The starting design is a nanobody of 120 residues, and it has no reliably predicted position on its target, an HTH hxlR-type domain-containing protein from Pseudomonadota. All structures and effects on binding described here are a model's estimates, not measurements.

Target sequence: MSKLFDITLREDRVLLDLLGDKWTILVFGSLCDHQGRRRFNAIRRDISGISQKSLIQCLRRLERNGLVKRHVIDTAPLGVEYSFTELGRTLNEPVSSLLAWTAAYGGAVRAAQNAHDERISTFEQRDSRQSA

Starting nanobody sequence: QVQLQESGGGLVQPGGSLRLSCTASESLGIFLQMGWYRQISGKERELVARIKAGGDYIDYSDSVKGRFTITRDNTKNTVYLQMNSLKRGDTAVYYCNALKVLVSGYEDIWGQGTQVTVSS

Here is the predicted structure of the unmutated complex.
Amino acid sequence: MSKLFDITLREDRVLLDLLGDKWTILVFGSLCDHQGRRRFNAIRRDISGISQKSLIQCLRRLERNGLVKRHVIDTAPLGVEYSFTELGRTLNEPVSSLLAWTAAYGGAVRAAQNAHDERISTFEQRDSRQSA
Amino acid sequence: QVQLQESGGGLVQPGGSLRLSCTASESLGIFLQMGWYRQISGKERELVARIKAGGDYIDYSDSVKGRFTITRDNTKNTVYLQMNSLKRGDTAVYYCNALKVLVSGYEDIWGQGTQVTVSS
Repeated sequence: MSKLFDITLREDRVLLDLLGDKWTILVFGSLCDHQGRRRFNAIRRDISGISQKSLIQCLRRLERNGLVKRHVIDTAPLGVEYSFTELGRTLNEPVSSLLAWTAAYGGAVRAAQNAHDERISTFEQRDSRQSA
Repeated sequence: QVQLQESGGGLVQPGGSLRLSCTASESLGIFLQMGWYRQISGKERELVARIKAGGDYIDYSDSVKGRFTITRDNTKNTVYLQMNSLKRGDTAVYYCNALKVLVSGYEDIWGQGTQVTVSS
């Protein structure tokens, strides 16, 4: 009986696929930073390197999953804005915690990457000398 | 909106001790760092102590090293400042601060402050 409730964990794997995309996490984070409401073009500016296509895809996925709503804003010119649903707001803490982790440990992760790459490069250099 | 609530300030004699508490309305895991600042009357707000997320890095101002200790309790969403061997020069309003990571920067969050008065 103790693990029977883990059946819902497998159904929730679809949600992990949604959140496992870095663009989706960053789009959600942009909304978090602005009290859960932000214009399309502002979201794009918040996220360096995201294409318009990727942003549209992320926002459509979030909308389909009931996490955000799309609004046409009566401004000159007309704008599009996205806001959290009640369900979407429940992700504020998990997303904020993940961003805090990346800020705190990003340097350590980069240092580990560099050490690994240097080790592999040294091994490949020795292997090349042996074949010569 | 994240809120910070300080408590534990008061009047104490020189050489005495106080423990300040700062409780966040959210998990402490969303912050890059938390800390205590103080504002001595007529001066700018200054760092007292800070503790960074996920690590043992703790930074104290020179004026409080060896006398003050910052700790955190993630289960209570609370950061503490244990203040020992208090001096008249420690009289100030003490503010809790948390630094939240945003997608495009950082946000400083401040409590309302708690008065500590060291007087004989």

Residues are numbered sequentially along each chain, not by an antibody scheme. Each variant is built on the baseline, the best design so far, and compared with it.

V103A, in CDR3, is expected to hurt binding. It trims a branched hydrophobic side chain to a methyl group, but neither version docks reliably, so no contact explains the result.

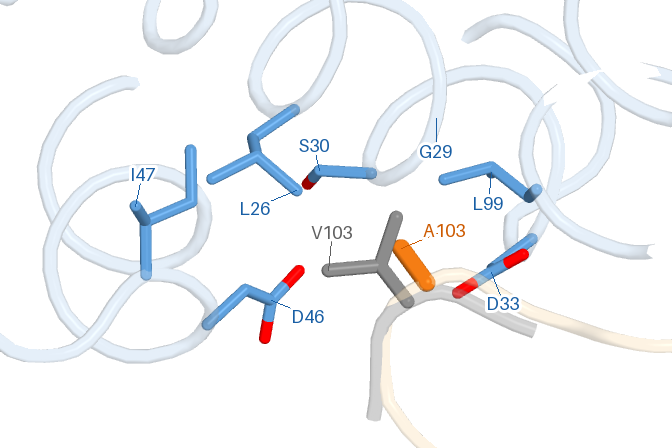
V103A near target Leu26, Gly29, Asp33 and Leu99, with the old side chain gray, the new one orange and the target's residues blue. The close-ups each come from a single predicted structure, whose polar contacts are dashed; the description keeps to bonds found in a majority of the models.

Pairing A53H in CDR2 with V103A also gives a poorer predicted binder. The placement stays uncertain, and the histidine's own effect is unknown. Both variants are set aside.

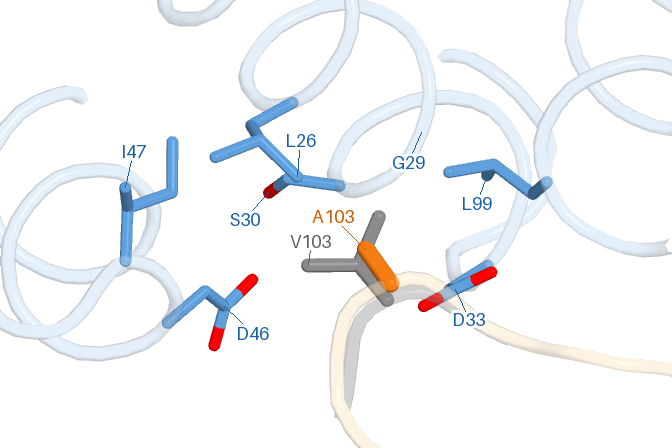
The V103A change of this pair, with target Leu26, Gly29, Asp33 and Leu99.

E26K, in CDR1, leaves predicted binding about the same. Reversing this charge does not settle the nanobody on the target, and Glu26 stays.

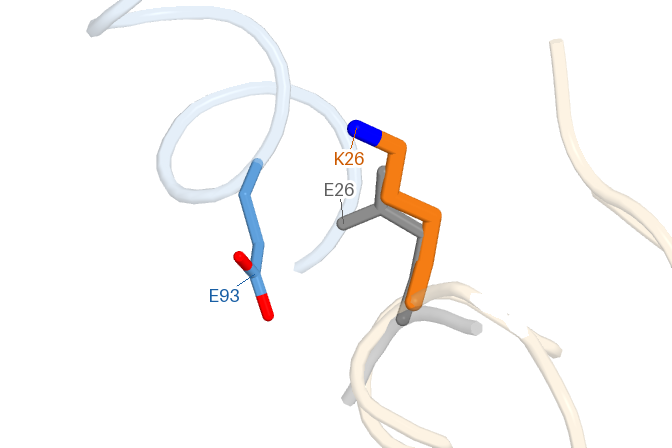
E26K beside target Glu93.

F31G, also in CDR1, is computed to be unfavorable. Replacing an aromatic ring with glycine may loosen the loop, though there is no dependable interface to check this against. The starting design remains the baseline.

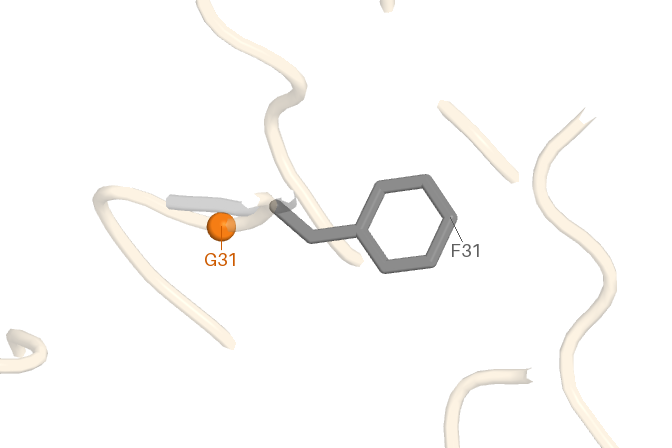
F31G, with no target residue close enough to be drawn.

G54Y, in CDR2, is predicted to improve binding. The nanobody now takes a defined position, with Tyr54 lying against target Ala100, Trp101, Ala104 and Tyr105 and hydrogen bonding to the backbone of Ser97. The two small alanines plausibly leave room on this helix for a ring, while the aromatic neighbors offer nonpolar surface that glycine cannot cover. This variant becomes the baseline.

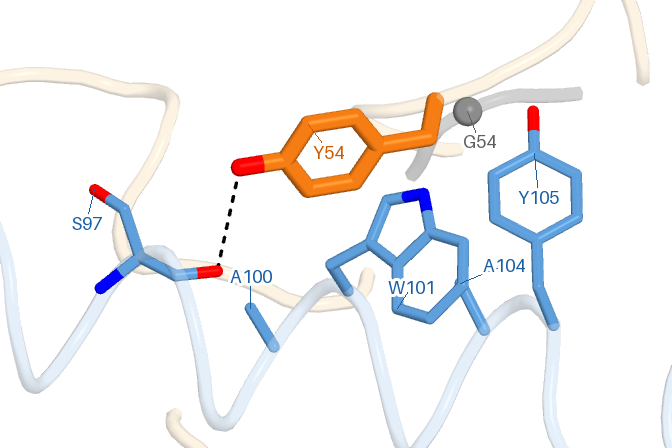
G54Y with target Ser97, Ala100, Trp101, Ala104 and Tyr105.

E107R, in CDR3, is expected to help. Glu107 has no consistent contact, whereas Arg107 hydrogen bonds to the backbone of target Asp33. Arginine is a long hydrogen bond donor, and its positive charge probably suits this acidic neighborhood better than glutamate's negative one. It joins Tyr54 in the baseline.

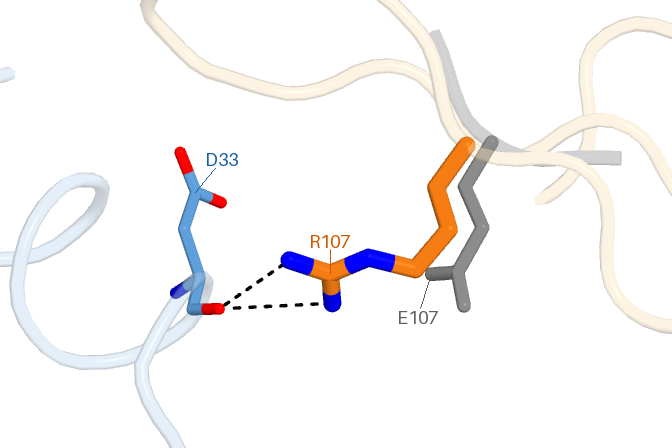
E107R beside target Asp33.

With E26Y in CDR1, predicted binding is essentially unchanged. Glu26 has no lasting contact, while the tyrosine rests on target Asn92 and hydrogen bonds to it. The binder's Lys100 also gains a salt bridge to target Asp33. These added contacts bring no net gain, and the change is not kept.

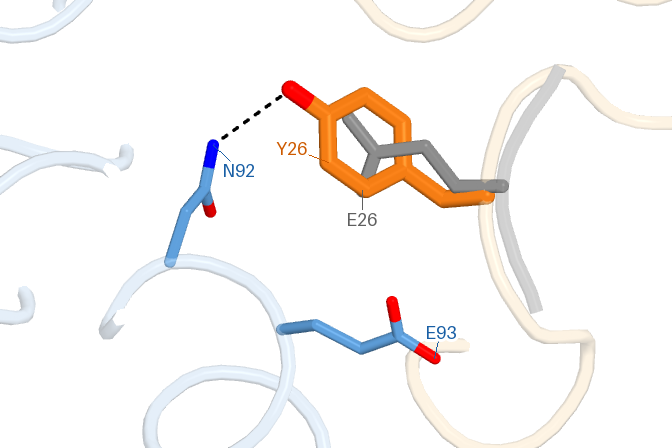
E26Y with target Asn92 and Glu93.

L102R and Y106L, together in CDR3, are predicted to destabilize the complex. Arg102 lies against target Asp33 much as the leucine does, with no new salt bridge. Leu106 gives up the tyrosine's light touch on target Ala103, and the binder's Arg107 loses its hydrogen bond to Asp33. The loop may have shifted, but either change could be responsible, and neither is kept.

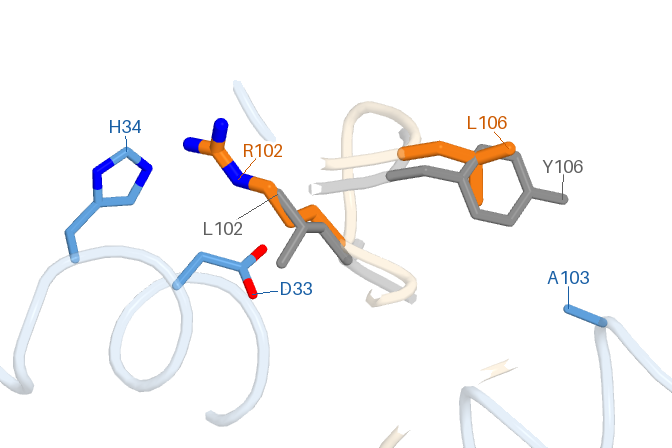
L102R and Y106L with target Asp33, His34 and Ala103.

F31A with L32M, both in CDR1, is a far poorer predicted binder. In the baseline, Phe31 only grazes target Ala100, while Leu32 packs against Ala103 and Ala104. The variant no longer docks reliably and is dropped. The ring may support the loop, or the flexible methionine may fit the alanines less well; the pair cannot separate these possibilities.

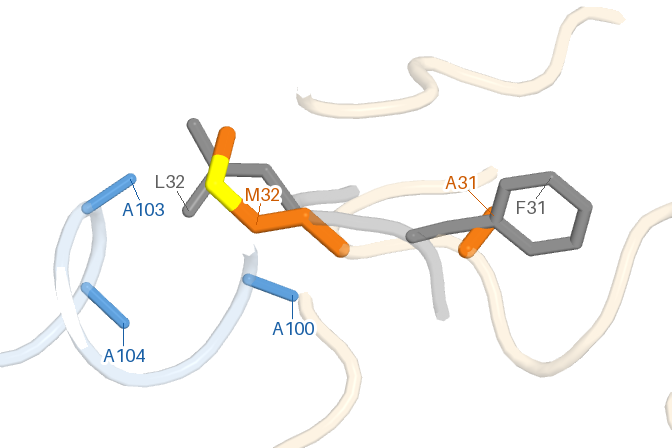
F31A and L32M, laid onto the baseline's pose, with target Ala100, Ala103 and Ala104.

G29Q, in CDR1, makes no appreciable difference to predicted binding. Glycine and glutamine both just brush target Ser97 and Ala100, suggesting that there is room here but little for the amide to engage. Gly29 stays.

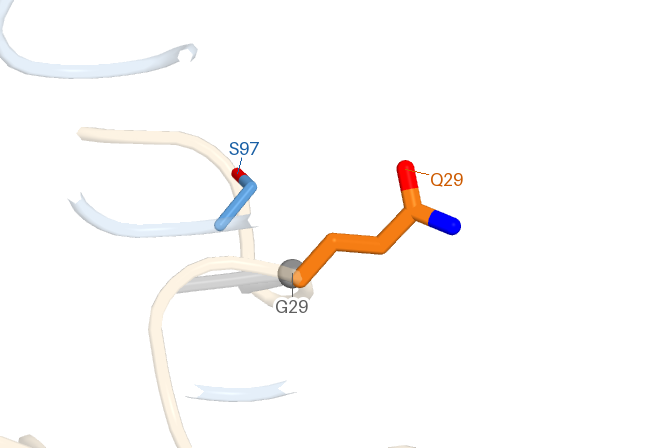
G29Q beside target Ser97.

Y54L in CDR2 with L102P in CDR3 is predicted to impair binding severely. The changes remove the ring that covers target Ala100, Trp101, Ala104 and Tyr105 and the leucine that rests on Asp33, and the defined placement is lost. Leucine offers less flat surface than tyrosine, and proline restricts the backbone, so either could contribute. The baseline stands.

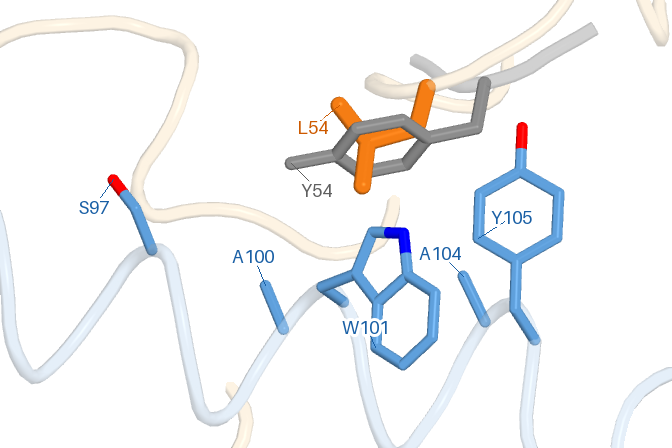
The Y54L change with target Ser97, Ala100, Trp101, Ala104 and Tyr105.

Y106I, in CDR3, is expected to hurt. Tyr106 makes only glancing contact with target Ala103, and isoleucine keeps no steady contact at all. So small a loss hardly explains the result, and the ring may instead help shape the loop. That would also fit the earlier variant with leucine here. Tyr106 is retained.

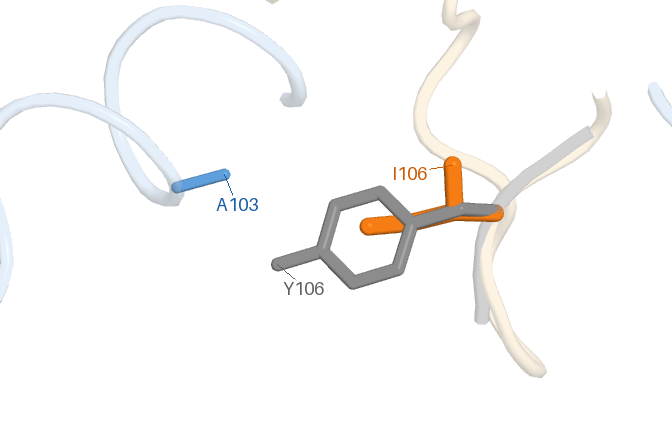
Y106I beside target Ala103.

S27F in CDR1 with V103W in CDR3 is computed to be strongly unfavorable. In the baseline, Ser27 sits against target Glu93 and hydrogen bonds to it through its own backbone. Val103 packs on target Gly29 and makes a similar backbone bond to Asp33. Both small residues lie close to the target, so a bulky ring at either could push the chains apart. The variant has no dependable placement and is set aside.

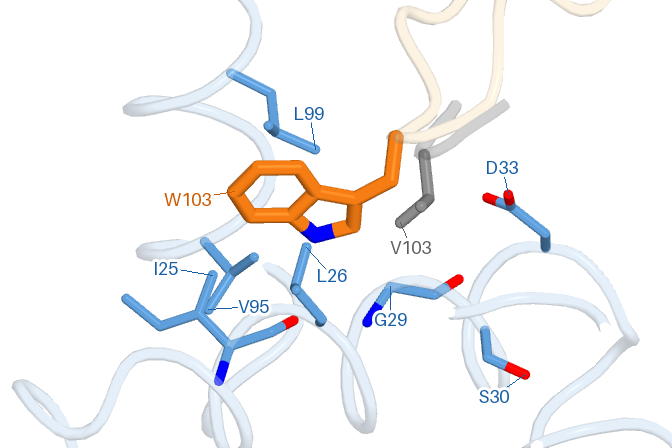
The V103W change with target Leu26, Gly29, Ser30, Asp33 and Leu99.

Y54F in CDR2 with R107S in CDR3 is a poorer predicted binder. Phe54 covers the same target residues as the tyrosine, while the short Ser107 loses the hydrogen bond to the target's Asp33 backbone. That points to the arginine as the likelier loss, although a role for the tyrosine hydroxyl cannot be excluded. Neither change is kept.

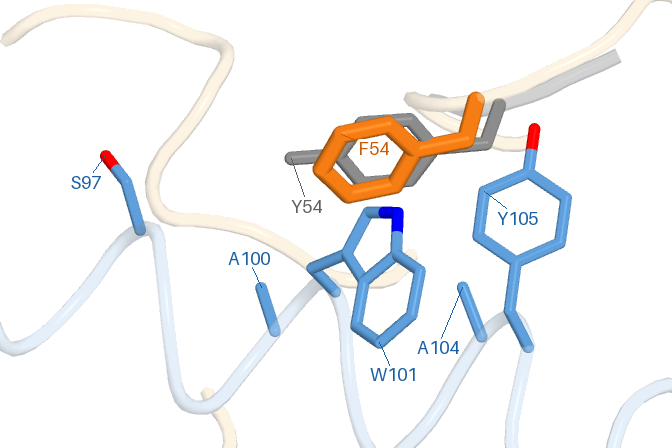
The Y54F change with target Ser97, Ala100, Trp101, Ala104 and Tyr105.

G55E in CDR2 with S104K in CDR3 is predicted to stabilize the complex. Ser104 only skims target Asp33 and Asp46, whereas the longer Lys104 hydrogen bonds to the backbone of Arg45, and its charge may suit those nearby aspartates. Glu55 lightly touches target Ala104 as well as the Tyr105 that glycine already brushes. The binder's Tyr54 also gains a backbone hydrogen bond to Tyr105. Both changes enter the baseline, and their separate shares are unknown.

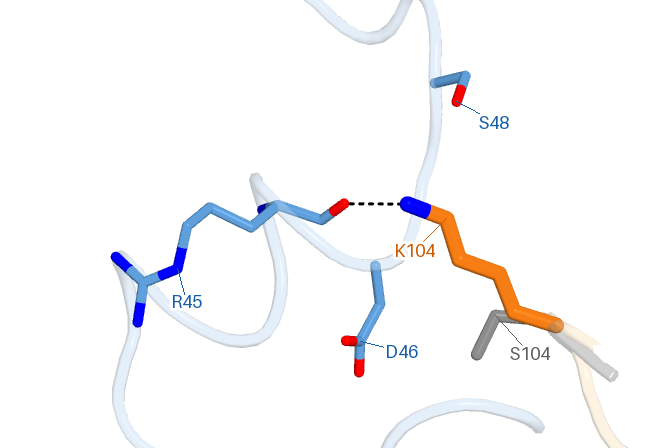
The S104K change with target Arg45, Asp46 and Ser48.

The best design overall carries G54Y, G55E, S104K and E107R. It is a far better predicted binder than the start, with a moderately confident modelled interface.

Final sequence: QVQLQESGGGLVQPGGSLRLSCTASESLGIFLQMGWYRQISGKERELVARIKAYEDYIDYSDSVKGRFTITRDNTKNTVYLQMNSLKRGDTAVYYCNALKVLVKGYRDIWGQGTQVTVSS

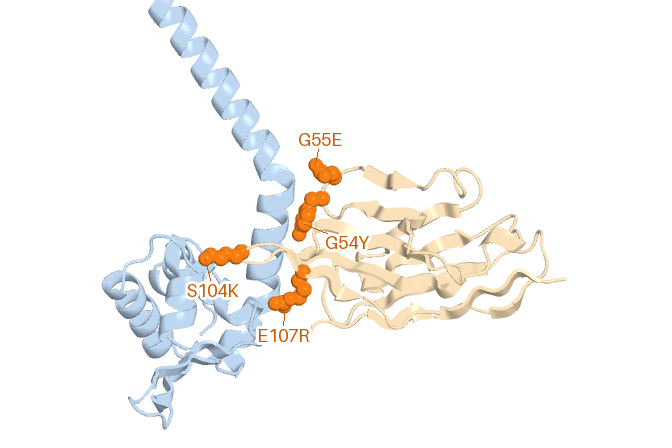
The whole final complex, with the target pale blue, the binder pale orange and the side chains that differ from the start as orange spheres.

The predictions favor a binder that covers the target's helical face from Glu93 to Tyr105 with nonpolar side chains. An aromatic ring at binder position 54, tyrosine on this evidence, suits the patch formed by Ala100, Trp101, Ala104 and Tyr105. Alongside it, the binder's Ile30 packs on Glu93 and Ser96, Leu32 on Ala103 and Ala104, and Val101 on Leu99, Ala100 and Ala103.

Around target Asp33 and Arg45, the predictions favor long, positive side chains that hydrogen bond to the target's backbone. Arg107 is supported by a single change, and Lys104 only in company with Glu55. The binder's Leu102 and Val103 complete this side, against target Asp33 and Gly29.

The changes to avoid are those that remove the rings of the binder's Phe31 or Tyr106, despite their sparse contacts, or shrink Val103. Bulky rings at 27 and 103, and leucine at 54 with proline at 102, are strongly disfavored as pairs. Binder positions 26 and 29 tolerate the changes tried without predicted gain, even though Glu26 ends up close to the like charge of target Glu93.